The site on this target, a CRP/FNR family transcriptional regulator from Bacillaceae, is a patch of loops, strands and helices rich in polar groups: amides, hydroxyls, carboxylates and exposed backbone. Water already satisfies such groups, so a binder has to replace the hydrogen bonds it displaces while finding enough surface to pack against. All binding effects described here are predictions from evaluating computer-built interfaces, and neither structures nor outcomes were measured.

Target sequence: MCFRICSVGEIIGELTLFTNEPKYLLTAKVIEDGEVAVIKKDYLEEQLLLNPTLTFEYMQWLSNHARRTQTKFRDLILHGKKGALYSTLIRMCNSYGIRLKNGSILIDLPLKNQDLANFCGTTRESVNRMLNSLKQNGVISVSKGKITIHDLDYLKKEVQCDNCPVEICRIE

The starting binder is a 114-residue nanobody (VHH): DVQLQESGGGLVQAGGSLRLSCAASGSISSFPLVGWWRQAPGKEREFVARILKSGKIDLADSVKGRFTISIDSAENTLALQMNRLKPEDTAVYYCFAFNGDDYWGQGTQVTVSS

Predicted complex (target, then binder):
Amino acid sequence: MCFRICSVGEIIGELTLFTNEPKYLLTAKVIEDGEVAVIKKDYLEEQLLLNPTLTFEYMQWLSNHARRTQTKFRDLILHGKKGALYSTLIRMCNSYGIRLKNGSILIDLPLKNQDLANFCGTTRESVNRMLNSLKQNGVISVSKGKITIHDLDYLKKEVQCDNCPVEICRIE
Amino acid sequence: DVQLQESGGGLVQAGGSLRLSCAASGSISSFPLVGWWRQAPGKEREFVARILKSGKIDLADSVKGRFTISIDSAENTLALQMNRLKPEDTAVYYCFAFNGDDYWGQGTQVTVSS
Repeated sequence: MCFRICSVGEIIGELTLFTNEPKYLLTAKVIEDGEVAVIKKDYLEEQLLLNPTLTFEYMQWLSNHARRTQTKFRDLILHGKKGALYSTLIRMCNSYGIRLKNGSILIDLPLKNQDLANFCGTTRESVNRMLNSLKQNGVISVSKGKITIHDLDYLKKEVQCDNCPVEICRIE
Repeated sequence: DVQLQESGGGLVQAGGSLRLSCAASGSISSFPLVGWWRQAPGKEREFVARILKSGKIDLADSVKGRFTISIDSAENTLALQMNRLKPEDTAVYYCFAFNGDDYWGQGTQVTVSS
């Protein structure tokens, strides 16, 4: 099961800060070549203790991250596997969406049905059936492994989404 | 490969009406997105109207209340009904379809005189 896709400006491993027995509970996997900055736990903890401005910014980031996790979990529970998929697609539009000249939104991230299944907590076959239904109804198109959303409002209506803050309704 | 051909353009006085039609080589109702764009002299091509396979219709703000887009499944045509035309509606109007790739018609001239 996949919880996040991270890009520039996102932090991983942060849940080990200020703990007595820090252990990583999740695995990080590289999707696209790049660079990361590595900050030692003890050094970052010391800097947070010495700098109230930095601590406040970290607390804001942590609060937003917690809200993203809670709303993702809510979406997985309340509307079944269909709602989980639609919520995931909406979040990916907010995180990786490029508005096309024809008014549609291209999710600029190659996604296999197995990847979507991992985000939604369901099977690849279930995702494939739901994506085919969306394609048949003209809500999405798929080309070269990327999904284009033609009717975002259809997805939002099905999960009864009332425009959650964009900073929270993301996949990061 | 999709072929699109527009018809119905012409000269009309301000306040008048025109109906544009677009014939397609494939079934229009099967395309995820079909619509109309226009290009006035010296300007970039701009969005006018689109209809999605889901039935959702989007219109540019400048034409809301005046233009209506529809699909005639029996004739396999995309139509644009243009009412209360203004001189600023003068442009070449292009039929557009998306079906994996973008497909454009050759365009039809609409001229609105004062």

Residues are numbered sequentially along each chain, without an antibody numbering scheme. Every mutation is in the binder, and each design is compared with the template, the best design up to that point.

## Design 1: p.Pro32Phe/p.Arg50Asn

Pro32 in CDR1 rests against the target's His150. Arg50 in CDR2 hydrogen-bonds to the target's Ser104 and to the backbone of Asn102 and His150, and also lies against Gly103. Predicted binding is reduced. The model cannot place the binder reliably, so no new contacts can be read. Asparagine is probably too short to span arginine's partners, though the bulky phenylalanine may also contribute.

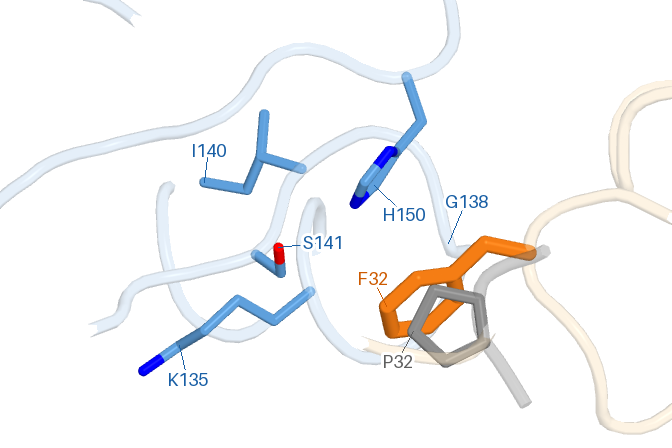
Close-up of p.Pro32Phe near target Lys135, Gly138 and His150, with the old side chain in gray, the new one in orange and target residues in blue. In every panel, a dashed line is a polar contact in that particular model; only those that persist from model to model count as bonds in the text.

## Design 2: p.Arg50Lys

This mutation keeps the positive charge at position 50 but replaces the guanidinium that links target Asn102, Ser104 and His150. Predicted binding is essentially unchanged, and the template stays. Lys50 retains only the bond to the Asn102 backbone, and binder Lys56 loses its salt bridge to target Asp151. A long cationic side chain may be enough here, although the contacts do not explain why these losses cost so little.

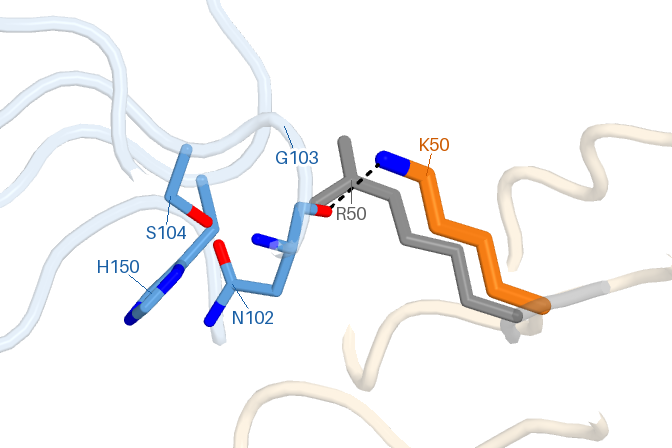
Close-up of p.Arg50Lys with target Asn102, Gly103, Ser104 and His150.

## Design 3: p.Asn99Asp

Asn99 in CDR3 has no persistent contact with the target, and the mutation turns its amide into a carboxylate. Predicted binding stays about level, so the mutation is not kept. Asp99 also finds no lasting partner, which probably explains why the added charge matters so little.

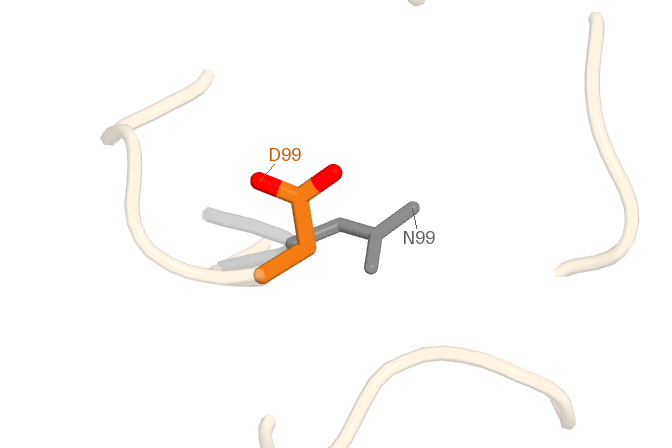
Close-up of p.Asn99Asp, with no target residue near enough to be drawn.

## Design 4: p.Ser54Ile/p.Asp102Ser

Ser54 in CDR2 hydrogen-bonds to target Asp151 and pairs backbone to backbone with Asn137. The binder's Asp102, in CDR3, only grazes the target's Asn102. The pair reduces predicted binding, and no dependable binding geometry emerges. Isoleucine has no hydroxyl to offer a carboxylate, a plausible cause that cannot be separated from the CDR3 change.

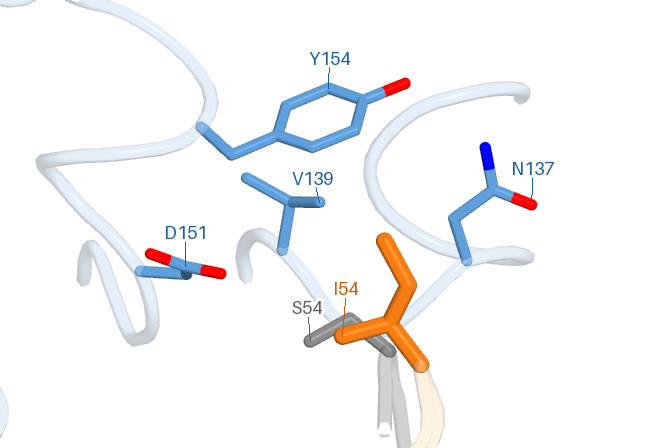
Close-up of p.Ser54Ile with target Asn137, Asp151 and Tyr154.

## Design 5: p.Leu33Ile/p.Leu52Phe

Leu33 in CDR1 lies against target Asn102, while Leu52 in CDR2 covers target His150 and Asp151. Predicted binding is reduced, and the binder's placement becomes uncertain. Both positions stay hydrophobic, so shape is the likely problem, whether from earlier branching at 33 or a rigid ring at 52.

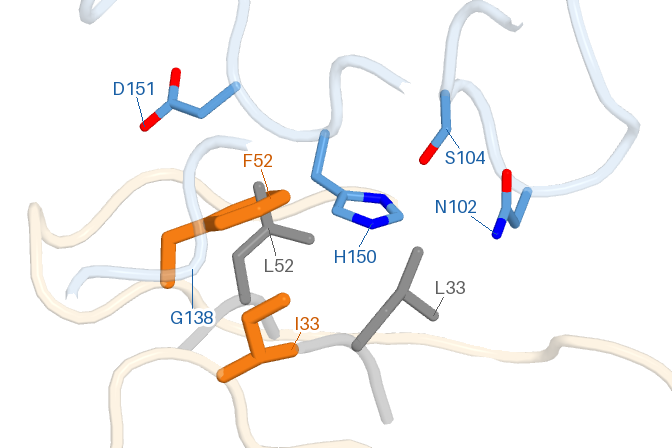
Close-up of p.Leu33Ile/p.Leu52Phe with target Asn102, His150 and Asp151.

## Design 6: p.Leu52Tyr/p.Lys53Thr

Next to Leu52 and its contacts with target His150 and Asp151, CDR2's Lys53 hydrogen-bonds to the backbone of target Gln136 and leans on Gly138. Changing both reduces predicted binding, with no settled arrangement of the complex. An aromatic ring may crowd position 52, and threonine probably lacks lysine's reach. Either could account for the result.

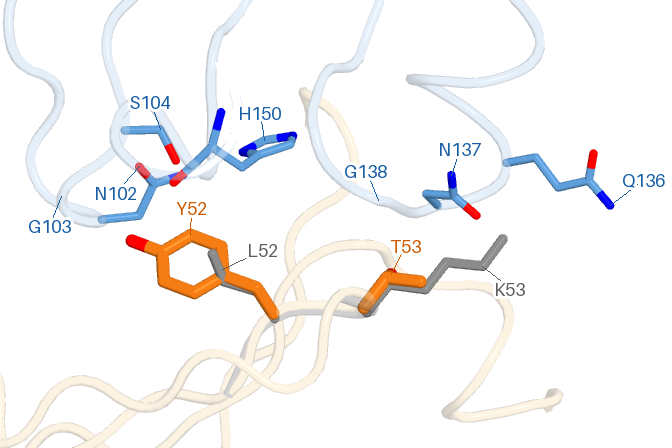
Close-up of p.Leu52Tyr/p.Lys53Thr laid onto the template's pose, with target Gln136, Gly138 and His150.

## Design 7: p.Pro32Ser/p.Lys53His

These mutations replace the proline that meets target His150 and the lysine that reaches the target's Gln136 backbone. Predicted binding is reduced, and the model gives no trustworthy interface. Serine offers less nonpolar surface than proline, while histidine is shorter than lysine and mostly uncharged, so both are reasonable suspects.

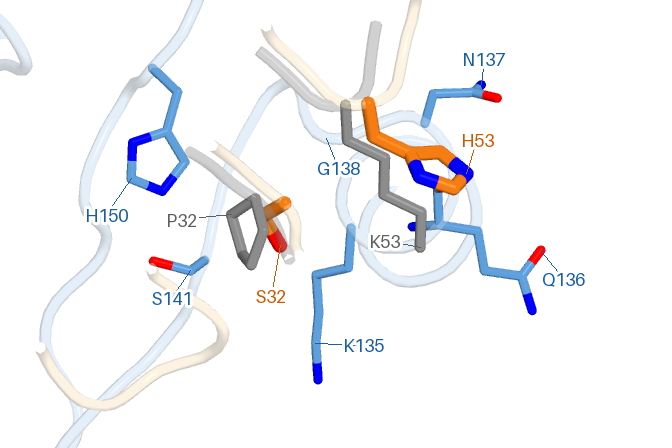
Close-up of p.Pro32Ser/p.Lys53His with target Lys135, Gln136, Gly138 and His150.

## Design 8: p.Pro32Met/p.Leu52Ile

Pro32 and Leu52 both touch target His150, with Leu52 also meeting Asp151. With methionine and isoleucine in their places, predicted binding is improved, and this design becomes the template.

The binder shifts on the target. Met32 lightly brushes target Lys135 and Gly138, and Ile52 sits against Gly138 and His150. Framework Phe47 gains packing with target Asn102, and Lys56 with Asp151. Binder Leu33 and Trp37 leave Asn102, and Arg50 leaves Gly103. A flexible methionine and a reshaped aliphatic side chain may let the loops seat better, but neither mutation can be credited alone.

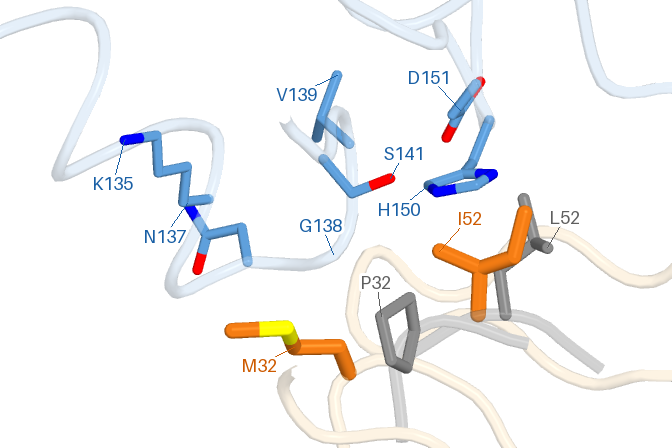
Close-up of p.Pro32Met/p.Leu52Ile with target Lys135, Gly138, His150 and Asp151.

## Design 9: p.Phe98Pro

In the new template, Phe98 of CDR3 makes only a glancing contact with target Ser141. Proline greatly reduces predicted binding and leaves the docking unresolved. So faint a contact hardly explains the loss. More likely, the ring supports the binder's own loops, or proline distorts the CDR3 backbone.

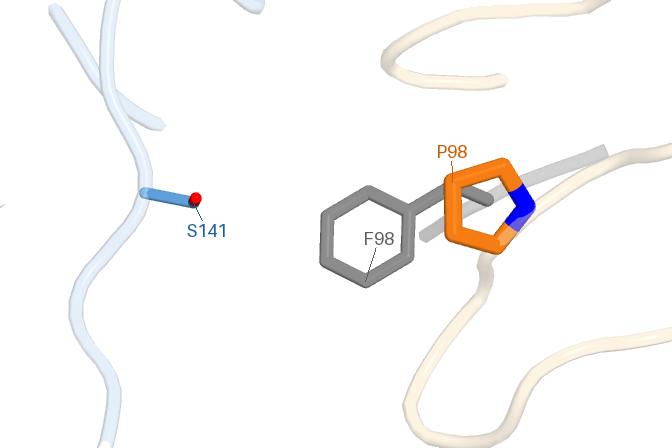
Close-up of p.Phe98Pro laid onto the template's pose, with target Ser141.

## Design 10: p.Leu33Pro/p.Asp58Ser

Leu33 now rests on target His150, and Asp58 in CDR2 just skims target Asn102 and His150. Predicted binding is sharply reduced, with no reliable complex to inspect. Proline removes a backbone NH and restricts CDR1, while serine removes a charge that might help organize CDR2. Their effects cannot be told apart.

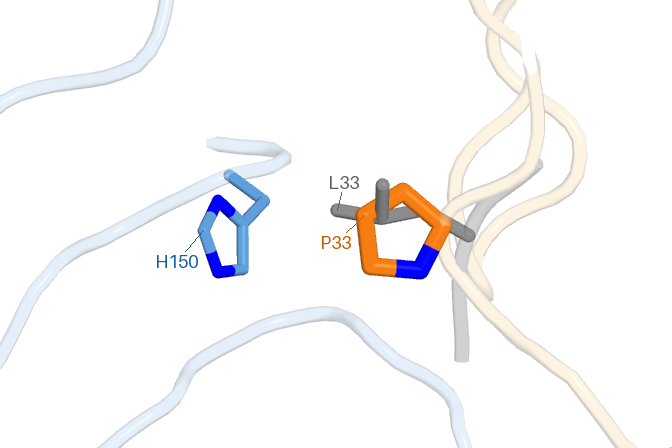
Close-up of p.Leu33Pro laid onto the template's pose, with target His150.

## Design 11: p.Ile52Val/p.Lys56Tyr

Ile52 spans target Gly138 and His150, and Lys56 in CDR2 lies along target Asp151. Predicted binding is reduced by a wide margin. Val52 keeps His150 but loses Gly138, and Tyr56 still meets Asp151. Binder Trp37 regains target Asn102, and Arg50 gains packing and a backbone hydrogen bond with Gly103. These additions evidently do not compensate, perhaps because valine underfills its space or because a positive charge beside the target's Asp151 and Asp153 is gone.

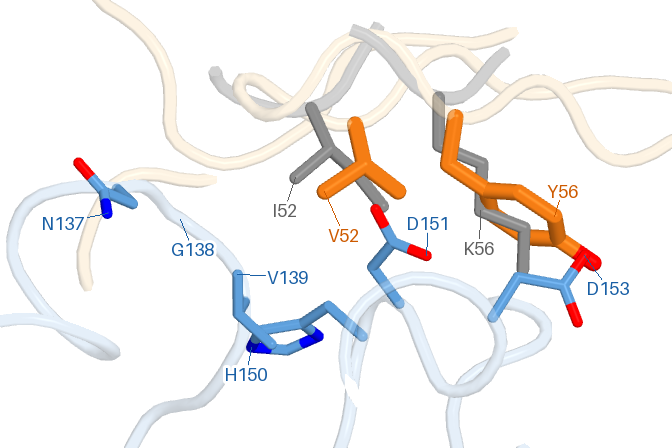
Close-up of p.Ile52Val/p.Lys56Tyr with target Gly138, His150, Asp151 and Asp153.

## Design 12: p.Arg50Lys/p.Ser54His

Arg50 still bonds to target Asn102, Ser104 and His150, and Ser54 to Asn137 and Asp151. Together the mutations strongly reduce predicted binding, and the model finds no convincing placement. Lysine alone was tolerated in design 2, which points toward histidine being too large for position 54. That test used the earlier template, however, so Arg50 may matter more now.

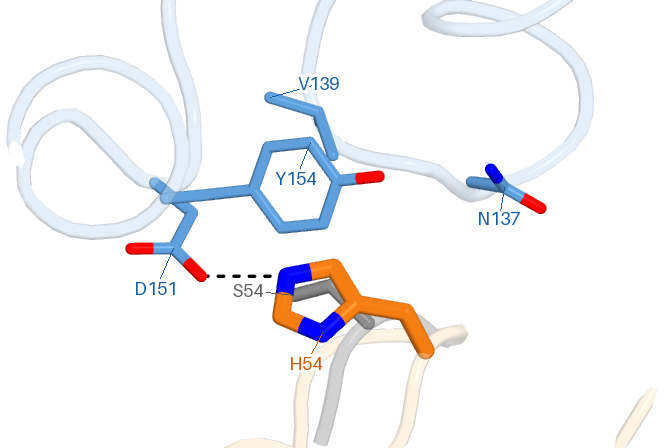
Close-up of p.Ser54His with target Asn137, Asp151 and Tyr154.

## Design 13: p.Asp58Glu/p.Phe98Val

Both original residues make marginal contacts, Asp58 with target Asn102 and His150, and Phe98 with target Ser141. Predicted binding is much reduced, and the interface is poorly defined. The contacts do not explain this. As in design 9, losing the ring may undermine the loops, though the longer acid at 58 could also be responsible.

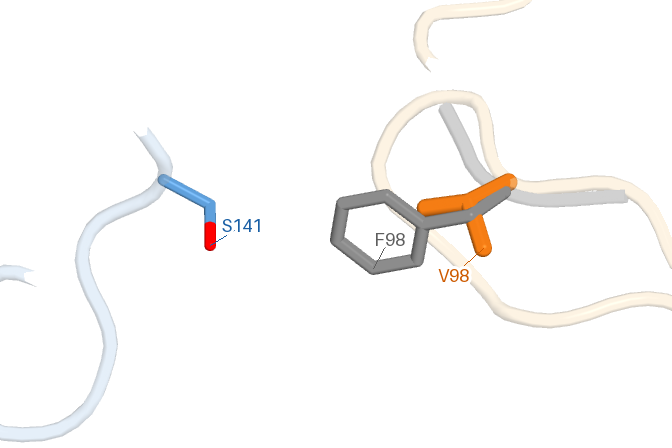
Close-up of p.Phe98Val laid onto the template's pose, with target Ser141.

## Design 14: p.Ser54Thr

Threonine adds a methyl group to the serine that bonds to target Asp151 and the Asn137 backbone. This single mutation improves predicted binding and is carried into the template. Thr54 keeps the bond to Asp151 and gains packing against target Tyr154, though the backbone pairing with Asn137 disappears. The position seems to suit a small hydroxyl-bearing residue with a little nonpolar surface, consistent with the losses in the designs carrying isoleucine or histidine.

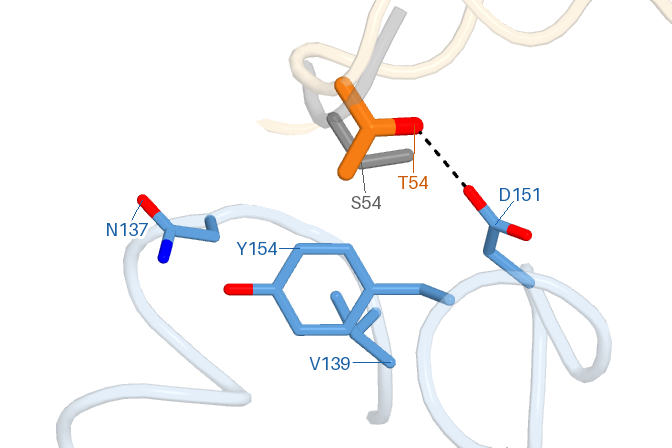
Close-up of p.Ser54Thr with target Asn137, Asp151 and Tyr154.

## Design 15: p.Met32Asp

In the current template, Met32 lies across target Lys135, Gln136 and Gly138. Aspartate reduces predicted binding severely, and no well-defined complex remains. Despite the nearby lysine, this patch appears to favor nonpolar packing. A short carboxylate would cover less of it and be costly to strip of water.

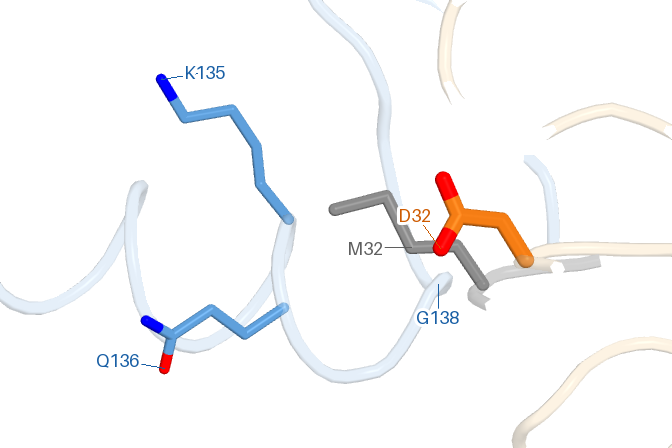
Close-up of p.Met32Asp with target Lys135, Gln136 and Gly138.

## Design 16: p.Leu33Tyr/p.Asn99Asp

Leu33 contacts target His150, while Asn99 has no stable target partner. Predicted binding is improved, and both mutations join the template.

Tyr33 keeps the His150 packing and adds a hydrogen bond to target Asn102, while Asp99 stays out of steady contact. Met32 trades target Gln136 for Ser141, Ile52 trades Gly138 for Asp151, and Lys53 regains its bond to the Gln136 backbone. Since p.Asn99Asp alone was neutral on the starting binder, tyrosine is the likelier source of the gain, with its ring and hydroxyl able to serve two target loops.

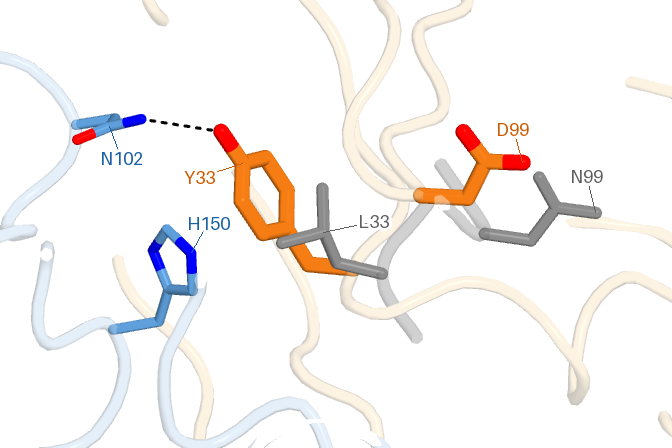
Close-up of p.Leu33Tyr/p.Asn99Asp with target Asn102 and His150.

## Design 17: p.Lys53Tyr

Lys53 bonds to the backbone of target Gln136 and rests against Asn137. With tyrosine, predicted binding is greatly reduced and the binder's position is no longer clear. A slender, flexible amine probably suits the exposed carbonyl at this helix end better than a ring does. The paired designs with threonine or histidine here fit that reading.

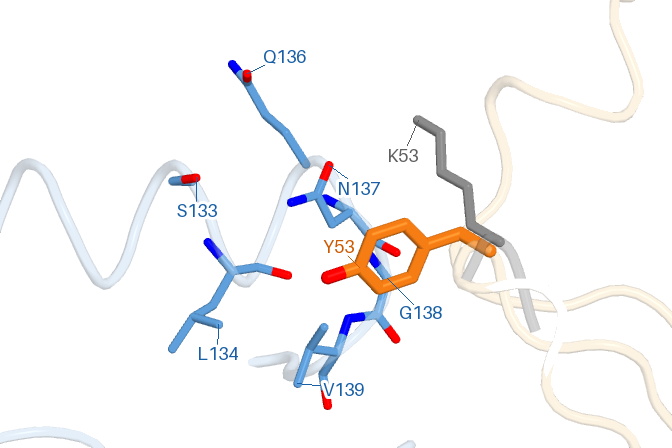
Close-up of p.Lys53Tyr laid onto the template's pose, with target Gln136, Asn137 and Gly138.

## What the predictions favor

The best design overall is design 16, carrying p.Pro32Met/p.Leu33Tyr/p.Leu52Ile/p.Ser54Thr/p.Asn99Asp. Its interface is modelled with confidence, and its predicted binding is greatly improved over the start.

Final sequence: DVQLQESGGGLVQAGGSLRLSCAASGSISSFMYVGWWRQAPGKEREFVARIIKTGKIDLADSVKGRFTISIDSAENTLALQMNRLKPEDTAVYYCFAFDGDDYWGQGTQVTVSS

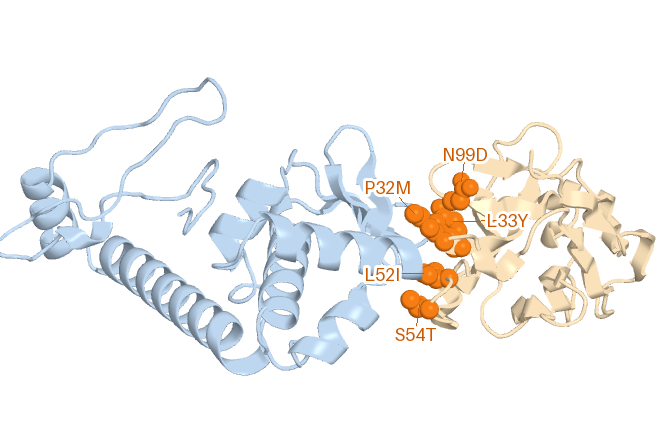
The whole final complex, with the target in pale blue, the binder in pale orange and side chains that differ from the start as orange spheres.

The predictions favor an interface carried by CDR1 and CDR2 around the target's Asn102, His150 and Asp151. In CDR1, that means a flexible nonpolar Met32 over target Lys135, Gly138 and Ser141, and Tyr33 combining His150 packing with a bond to Asn102.

In CDR2, the favored residues are a long cation at 50 for the target's Asn102 backbone, with arginine also reaching Ser104 and His150, and aliphatic Ile52 against His150 and Asp151. Lys53 serves the target's Gln136 backbone, Thr54 links Asp151 with Tyr154, and Lys56 lies beside Asp151. Binder Phe47 adds packing on target Lys101 and Asn102, and Phe98 is best retained despite its modest contact with Ser141. Position 99 appears indifferent between amide and acid.

The clearest things to avoid are aspartate at 32, tyrosine at 53 and proline at 98. Rings or valine at 52, larger residues without a hydroxyl at 54, proline at 33 and changes at 56 or 58 also look unfavorable, though that evidence comes only from paired mutations.